Designing a helical minibinder against an archaeal ArsR-type protein

The target is an archaeal protein containing an ArsR-type helix-turn-helix domain. The binding site is made of hydrophobic and charged side chains on two of its helices, together with neighboring loops and the N-terminal segment.

Target sequence: MEEETNLVKFFGDNPFVRILDSLIDNIGEDYSKKEIQELAGISKASLFSHWAKLEGLNLVKVTRVFGKTKLFTLNTKSQLIKDILKFEARMIEETIPKETISVKA

Starting binder sequence: NEEEKEEKLLEIRERSRSILEEINEALGEMLKAGLEKVEEAGEGEEAKEEIKEVIFNFSILAYRPLERIYKRDVREVEEEFQ

Structure prediction before any mutation:
Amino acid sequence: MEEETNLVKFFGDNPFVRILDSLIDNIGEDYSKKEIQELAGISKASLFSHWAKLEGLNLVKVTRVFGKTKLFTLNTKSQLIKDILKFEARMIEETIPKETISVKA
Amino acid sequence: NEEEKEEKLLEIRERSRSILEEINEALGEMLKAGLEKVEEAGEGEEAKEEIKEVIFNFSILAYRPLERIYKRDVREVEEEFQ
């Protein structure tokens, strides 16, 4: 059984949050939509129903294009993503009892 | 019993703290190396801030699994003694 992520705990367990969790677990990697569907463990329908919101909030960006296939990555230049990662880091800091996580942007 | 449970929880906390310290040390060395390269290239404060941001973003890749393992280990002890 996988432990509940901080994002699921605070924002709910839904396809949008599962996509974010998968991309955060793989910062720096790019994937096709199908690969993101598989990483997040969601249906094709769920991916497509939530994808416009991800793009509209500037949470993902295209990195490479192969013919008609686009690869996407977590957009770490988005202020929303920066704030989400800071929230994540704060939650981890509060979970592991001891000193503050010392590397910060 | 309650005393045995608390001892196992303490062991988990101490192990997780040790791993966190190793991660922080490694990230600190990466940051130091990155800042030295920026200085050698003669680049300014914007480049230094970018290196810090990159290191922070990738630090999540180390901290998330540590937190996940920590939470799992705590849950297993609590279930063992429930």

The binder has 82 residues and meets the target mainly through its second helix, with a few contacts from the first. All structures and binding effects described here are computed, and none has been measured. Each variant is built on the baseline, the best design so far, and compared with it.

The first variant, E53K + R68Y, is strongly disfavored by the calculation. In the baseline, binder Glu53 forms salt bridges with target Lys77 and Lys82, and binder Arg68 forms one with target Asp25. The changes remove these pairings and put a positive charge beside two lysines, a likely source of repulsion. No reliable complex emerges, and the starting design remains the baseline.

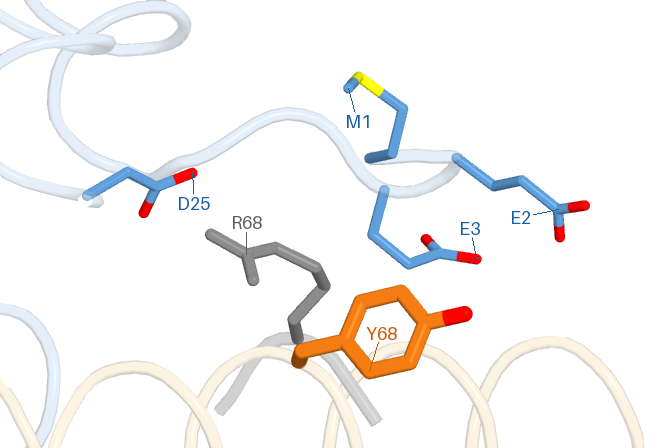
R68Y is shown near target Glu2, Glu3 and Asp25, with the old side chain in gray, the new one in orange and target residues in blue. Dashes in these pictures mark polar contacts in a single prediction; the text counts only contacts that most of the models share.

E50D + E67S is predicted to be harmful. The shorter Asp50 loses the salt bridge that Glu50 makes with target Lys77. Glu67 hydrogen-bonds to target Asn6 and Thr95 and rests against Ile92 and Thr95, whereas serine keeps only the Ile92 contact. Both side chains appear to fall short of their partners.

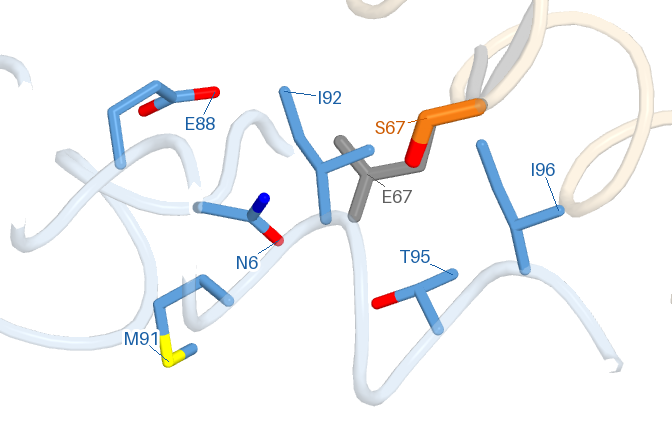
E67S is shown with target Asn6, Glu88, Ile92 and Thr95.

The calculation strongly disfavors E50V + E67K, and finds no dependable binding arrangement. Valine cannot pair with target Lys77. Lysine at 67 might seem attractive, since Glu67 lies near the like-charged target Glu88, but it cannot accept hydrogen bonds as a carboxylate does. Either loss could be responsible.

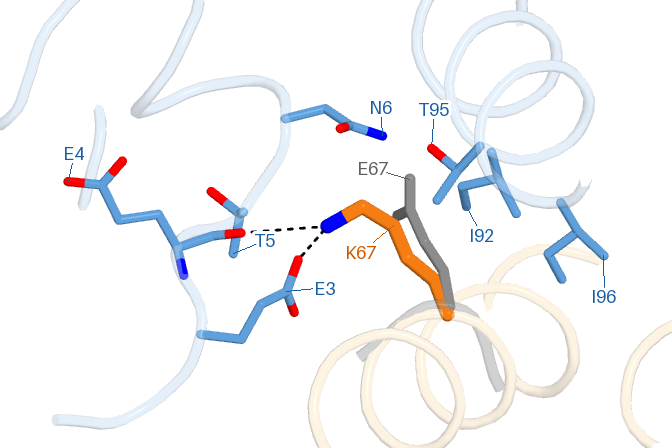
E67K is shown with target Asn6, Ile92 and Thr95.

L61S + Y70S is predicted to be very harmful. Binder Leu61 lies against target Asn26 and Ile27, while Tyr70 covers target Thr95 and Pro97. Two small polar serines offer much less surface to bury, which may explain why the model cannot place this binder with confidence.

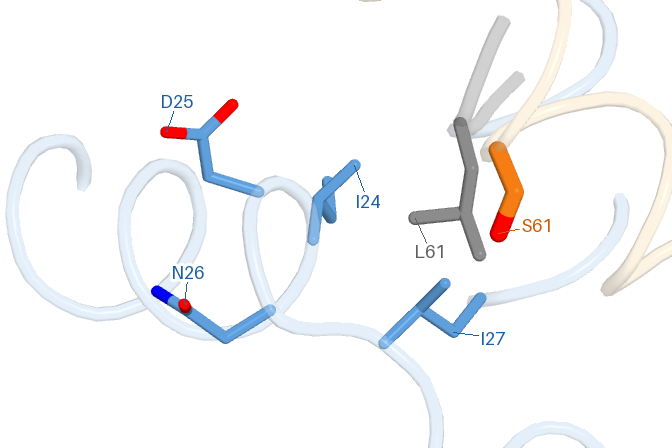
L61S is shown beside target Asn26 and Ile27.

E2Q + Y63K is favored by the calculation and becomes the baseline. Binder position 2, in the first helix, has no lasting target contact before or after. Lys63 keeps the tyrosine's contact with target Ile92 and adds a salt bridge to Glu93, as suits a hydrocarbon chain with a charged tip. The first helix also engages further: Ser16 meets target Ile96, and Arg17 bonds to Glu93 and the Ile96 backbone. Lys63 is the more plausible cause, although the two changes are not tested separately.

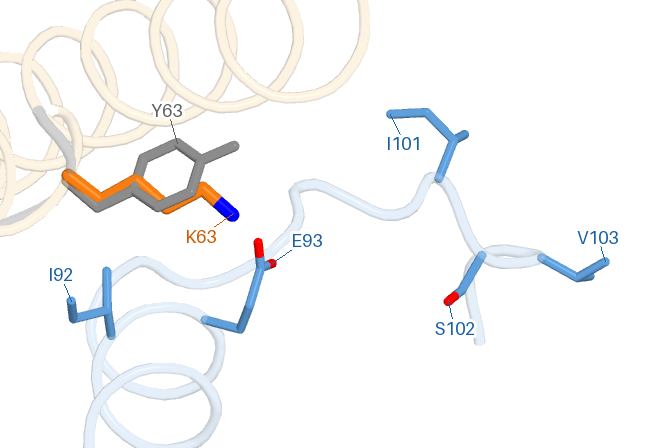
Y63K is shown beside target Ile92 and Glu93.

R64Q + K71Y is strongly disfavored and yields no trustworthy complex. Binder Arg64 forms salt bridges with target Asp21, Asp25 and Glu88, hydrogen-bonds to the Asp21 backbone and touches Ile24. Neutral glutamine cannot balance that acidic cluster. The variant also gives up Lys71, which hydrogen-bonds to target Asn6 and the Glu4 backbone.

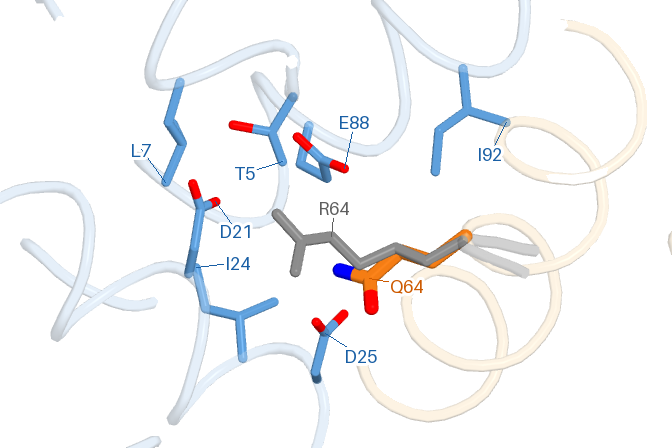
R64Q, superimposed on the baseline's pose, is shown with target Asp21, Ile24, Asp25 and Glu88.

For E53D + E67S, the predicted effect is harmful. Asp53 holds its salt bridge to target Lys82 but lets go of Lys77. Ser67 again touches only target Ile92, without the hydrogen bonds to Asn6 and Thr95. Its presence in two disfavored variants casts suspicion on the serine.

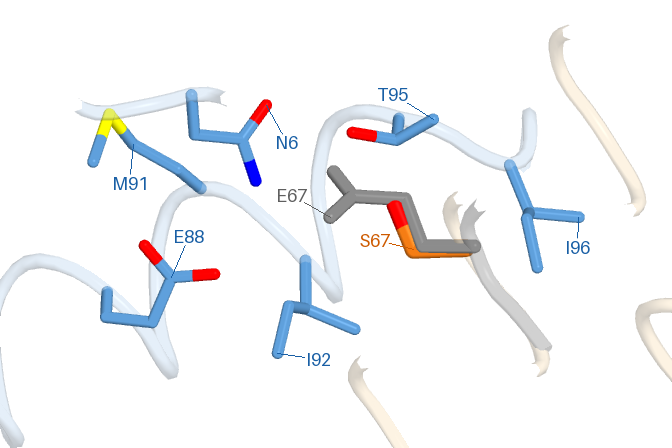
E67S is shown among target Asn6, Met91, Ile92 and Thr95.

E53Y + K71H is strongly disfavored by the calculation. Tyr53 touches target Lys82 and hydrogen-bonds to the Thr76 backbone, but makes neither salt bridge. His71 keeps the bond to target Asn6 while losing the Glu4 backbone and Thr95. Binder Ile60, Arg64 and Glu67 each lose a packing contact, and the latter two now touch target Thr5, suggesting that the helix sits differently.

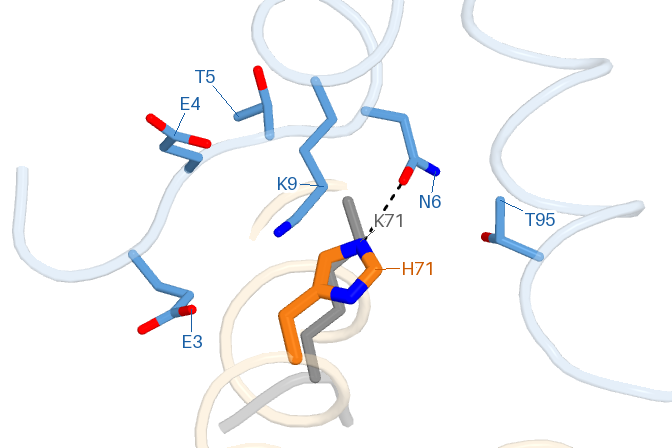
K71H is shown with target Glu3, Glu4, Asn6, Lys9 and Thr95.

E14L + S16T, a pair of changes in the first helix, is predicted to be harmless but no improvement. Position 14 stays clear of the target, and Thr16 touches target Ile96 as serine does. Binder Arg17 loses its links to target Glu93 and Ile96, so these may contribute little. The baseline is retained.

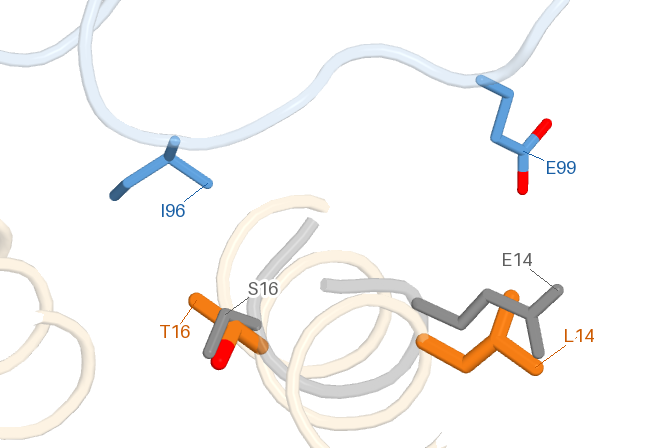
S16T and E14L are shown with target Ile96 and Glu99.

The calculation disfavors E67L + K71T. Leu67 lies against target Thr95 and Ile96, but its side chain cannot hydrogen-bond. The short Thr71 reaches only target Glu3. Both of these positions thus lose their bonds to target Asn6, and the new hydrophobic contact apparently does not compensate.

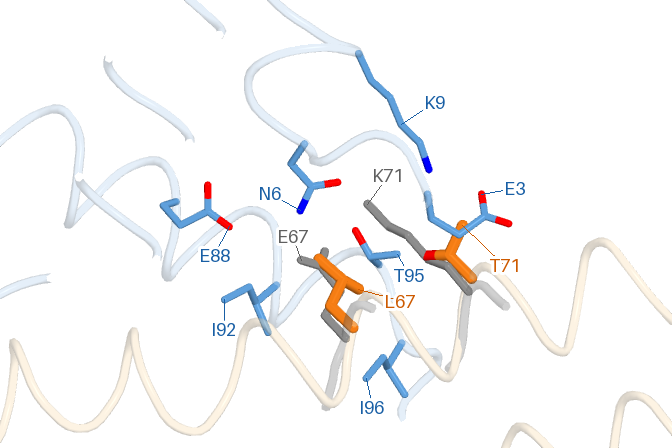
E67L and K71T are shown with target Glu3, Asn6, Thr95 and Ile96.

I60Q + R75V is predicted to be very harmful, leaving the binder's placement uncertain. Ile60 nestles among target Ile27, Leu85, Glu88 and Ala89, a largely nonpolar patch where a glutamine amide would probably be costly to bury. Val75, meanwhile, cannot replace the salt bridge from Arg75 to target Glu3.

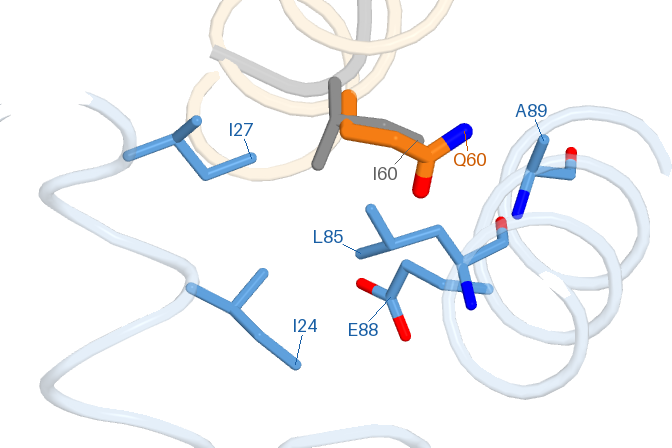
I60Q, superimposed on the baseline's pose, is shown with target Ile27, Leu85, Glu88 and Ala89.

L20M + R68Y leaves the prediction essentially unchanged and is not carried forward. Met20 rests on target Ile96, which leucine only grazes. Tyr68 trades the Asp25 salt bridge for contact with target Glu2 and Glu3, and binder Arg17 loses its bonds to the target. Because Tyr68 is tolerated here, Lys53 becomes the likelier culprit in the first variant, although the backgrounds differ.

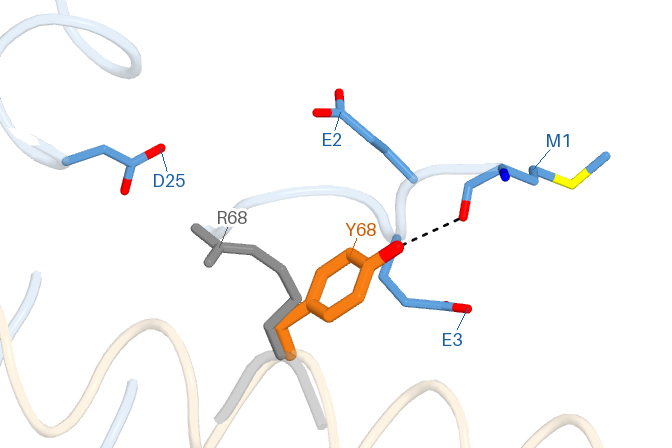
R68Y is shown with target Met1, Glu2, Glu3 and Asp25.

E67L + Y70D is strongly disfavored. Leu67 touches target Ile92, Thr95 and Ile96, again without hydrogen bonds. The Tyr70 ring spans target Thr95, Ile96 and Pro97, whereas Asp70 hardly reaches the first two. A small charged group seems a poor cover for this mostly nonpolar surface.

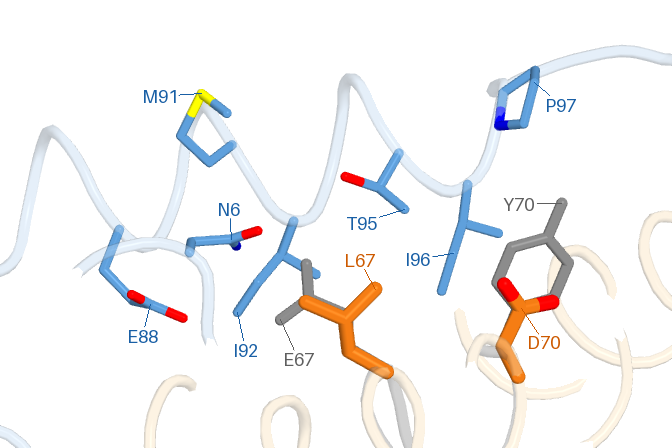
E67L and Y70D are shown with target Asn6, Ile92, Thr95, Ile96 and Pro97.

E53I + K71L is predicted to be harmful. Ile53 touches target Lys82 without pairing with its charge, though binder Glu49 picks up a salt bridge to that lysine. Leu71 preserves contact with target Glu3 and Thr95 but loses both hydrogen bonds. Packing alone seems insufficient to replace these polar interactions.

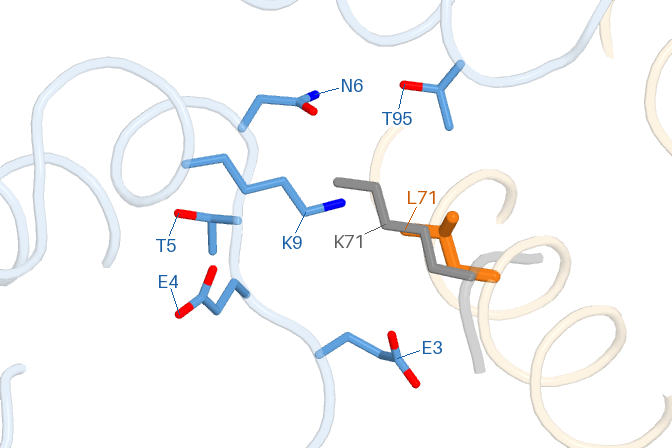
K71L is shown with target Glu3, Glu4, Asn6 and Thr95.

The calculation favors E53D + L66V, which becomes the baseline. Asp53 keeps only the salt bridge to target Lys82. Val66 withdraws almost entirely from target Ile96, while binder Leu20 now settles against it. These contacts do not clearly explain the gain. The result does show that Asp53 can be accommodated, which points further toward Ser67 as the liability in E53D + E67S.

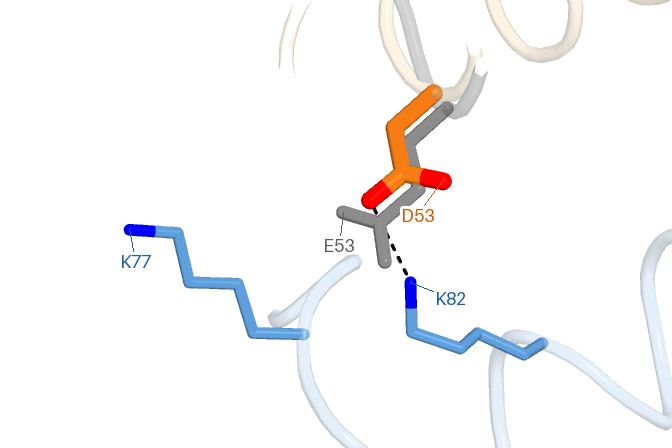
E53D is shown beside target Lys77 and Lys82.

E67S + K71F is disfavored by the calculation. This time Ser67 hydrogen-bonds to target Asn6 and touches Ile92, but it still misses Thr95. Phe71 lies against target Glu3, Lys9 and Thr95 without lysine's hydrogen bonds, and binder Tyr70 loses contact with Thr95. Polar contacts again seem hard to replace here.

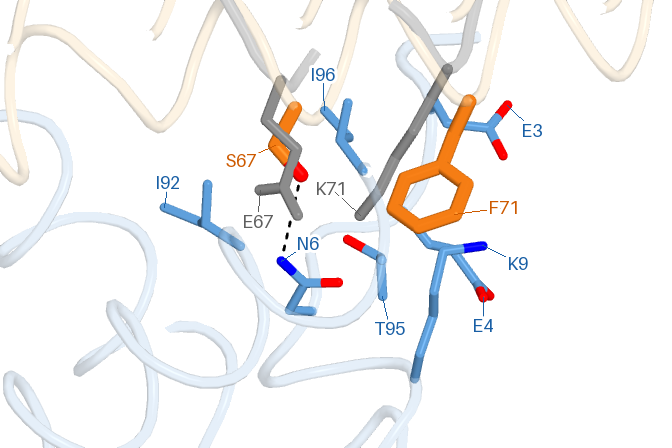
E67S and K71F are shown with target Glu3, Asn6, Lys9, Ile92 and Thr95.

I60L + K71F is predicted to be very harmful. Leu60 keeps target Leu85, Glu88 and Ala89 but exchanges Ile27 for Ile24. Phe71 again packs without hydrogen bonding, and binder Glu67 loses its hold on target Thr95. Position 60 may be sensitive to shape as well as polarity, but the accompanying phenylalanine prevents a firm conclusion.

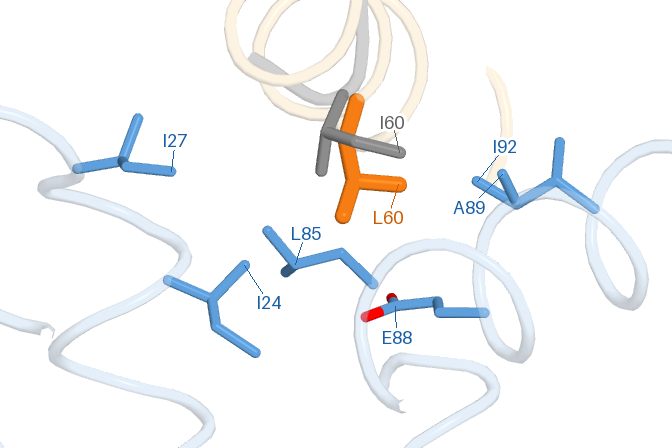
I60L is shown with target Ile24, Ile27, Leu85, Glu88 and Ala89.

The best design is therefore the one carrying E2Q + E53D + Y63K + L66V. The calculation strongly favors it over the start and models its interface with confidence. Lys63 still touches target Ile92, although its salt bridge to Glu93 is absent from this model.

Final binder sequence: NQEEKEEKLLEIRERSRSILEEINEALGEMLKAGLEKVEEAGEGEEAKEEIKDVIFNFSILAKRPVERIYKRDVREVEEEFQ

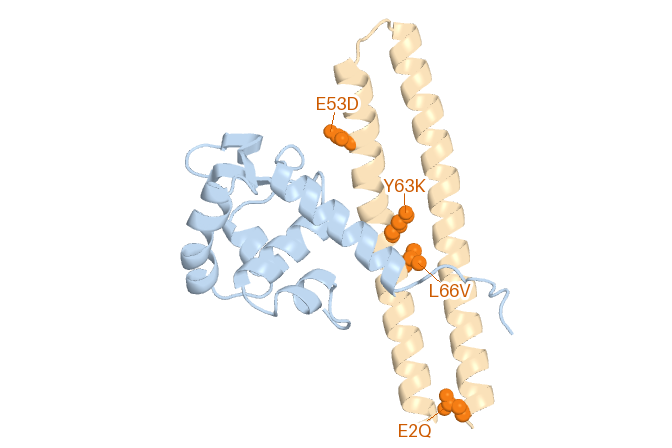
The final complex is shown with the target in pale blue, the binder in pale orange and the side chains that differ from the start as orange spheres.

For this target, the predictions favor a helix that combines nonpolar packing with matched charges. Binder Phe56 and Ile60 cover the patch around target Leu85 and Ala89, and Tyr70 covers Thr95 and Ile96, with Ser16, Arg17 and Leu20 also meeting Ile96. Arg64 answers the acidic cluster of target Asp21, Asp25 and Glu88, while an acid at binder position 53 pairs with target Lys82. Glu67 and Lys71 supply long polar side chains that hydrogen-bond around target Asn6, and Arg75 pairs with target Glu3. Lysine at 63 and valine at 66 both belong to favored variants, while binder positions 14, 16, 20 and 68 tolerate the substitutions tried.

The predictions argue against a basic or uncharged residue at binder position 53, neutralizing Arg64, replacing Ile60, Glu67 or Lys71, and putting small polar groups at 61 or 70. Since every variant contains two changes, these preferences remain inferences from pairs.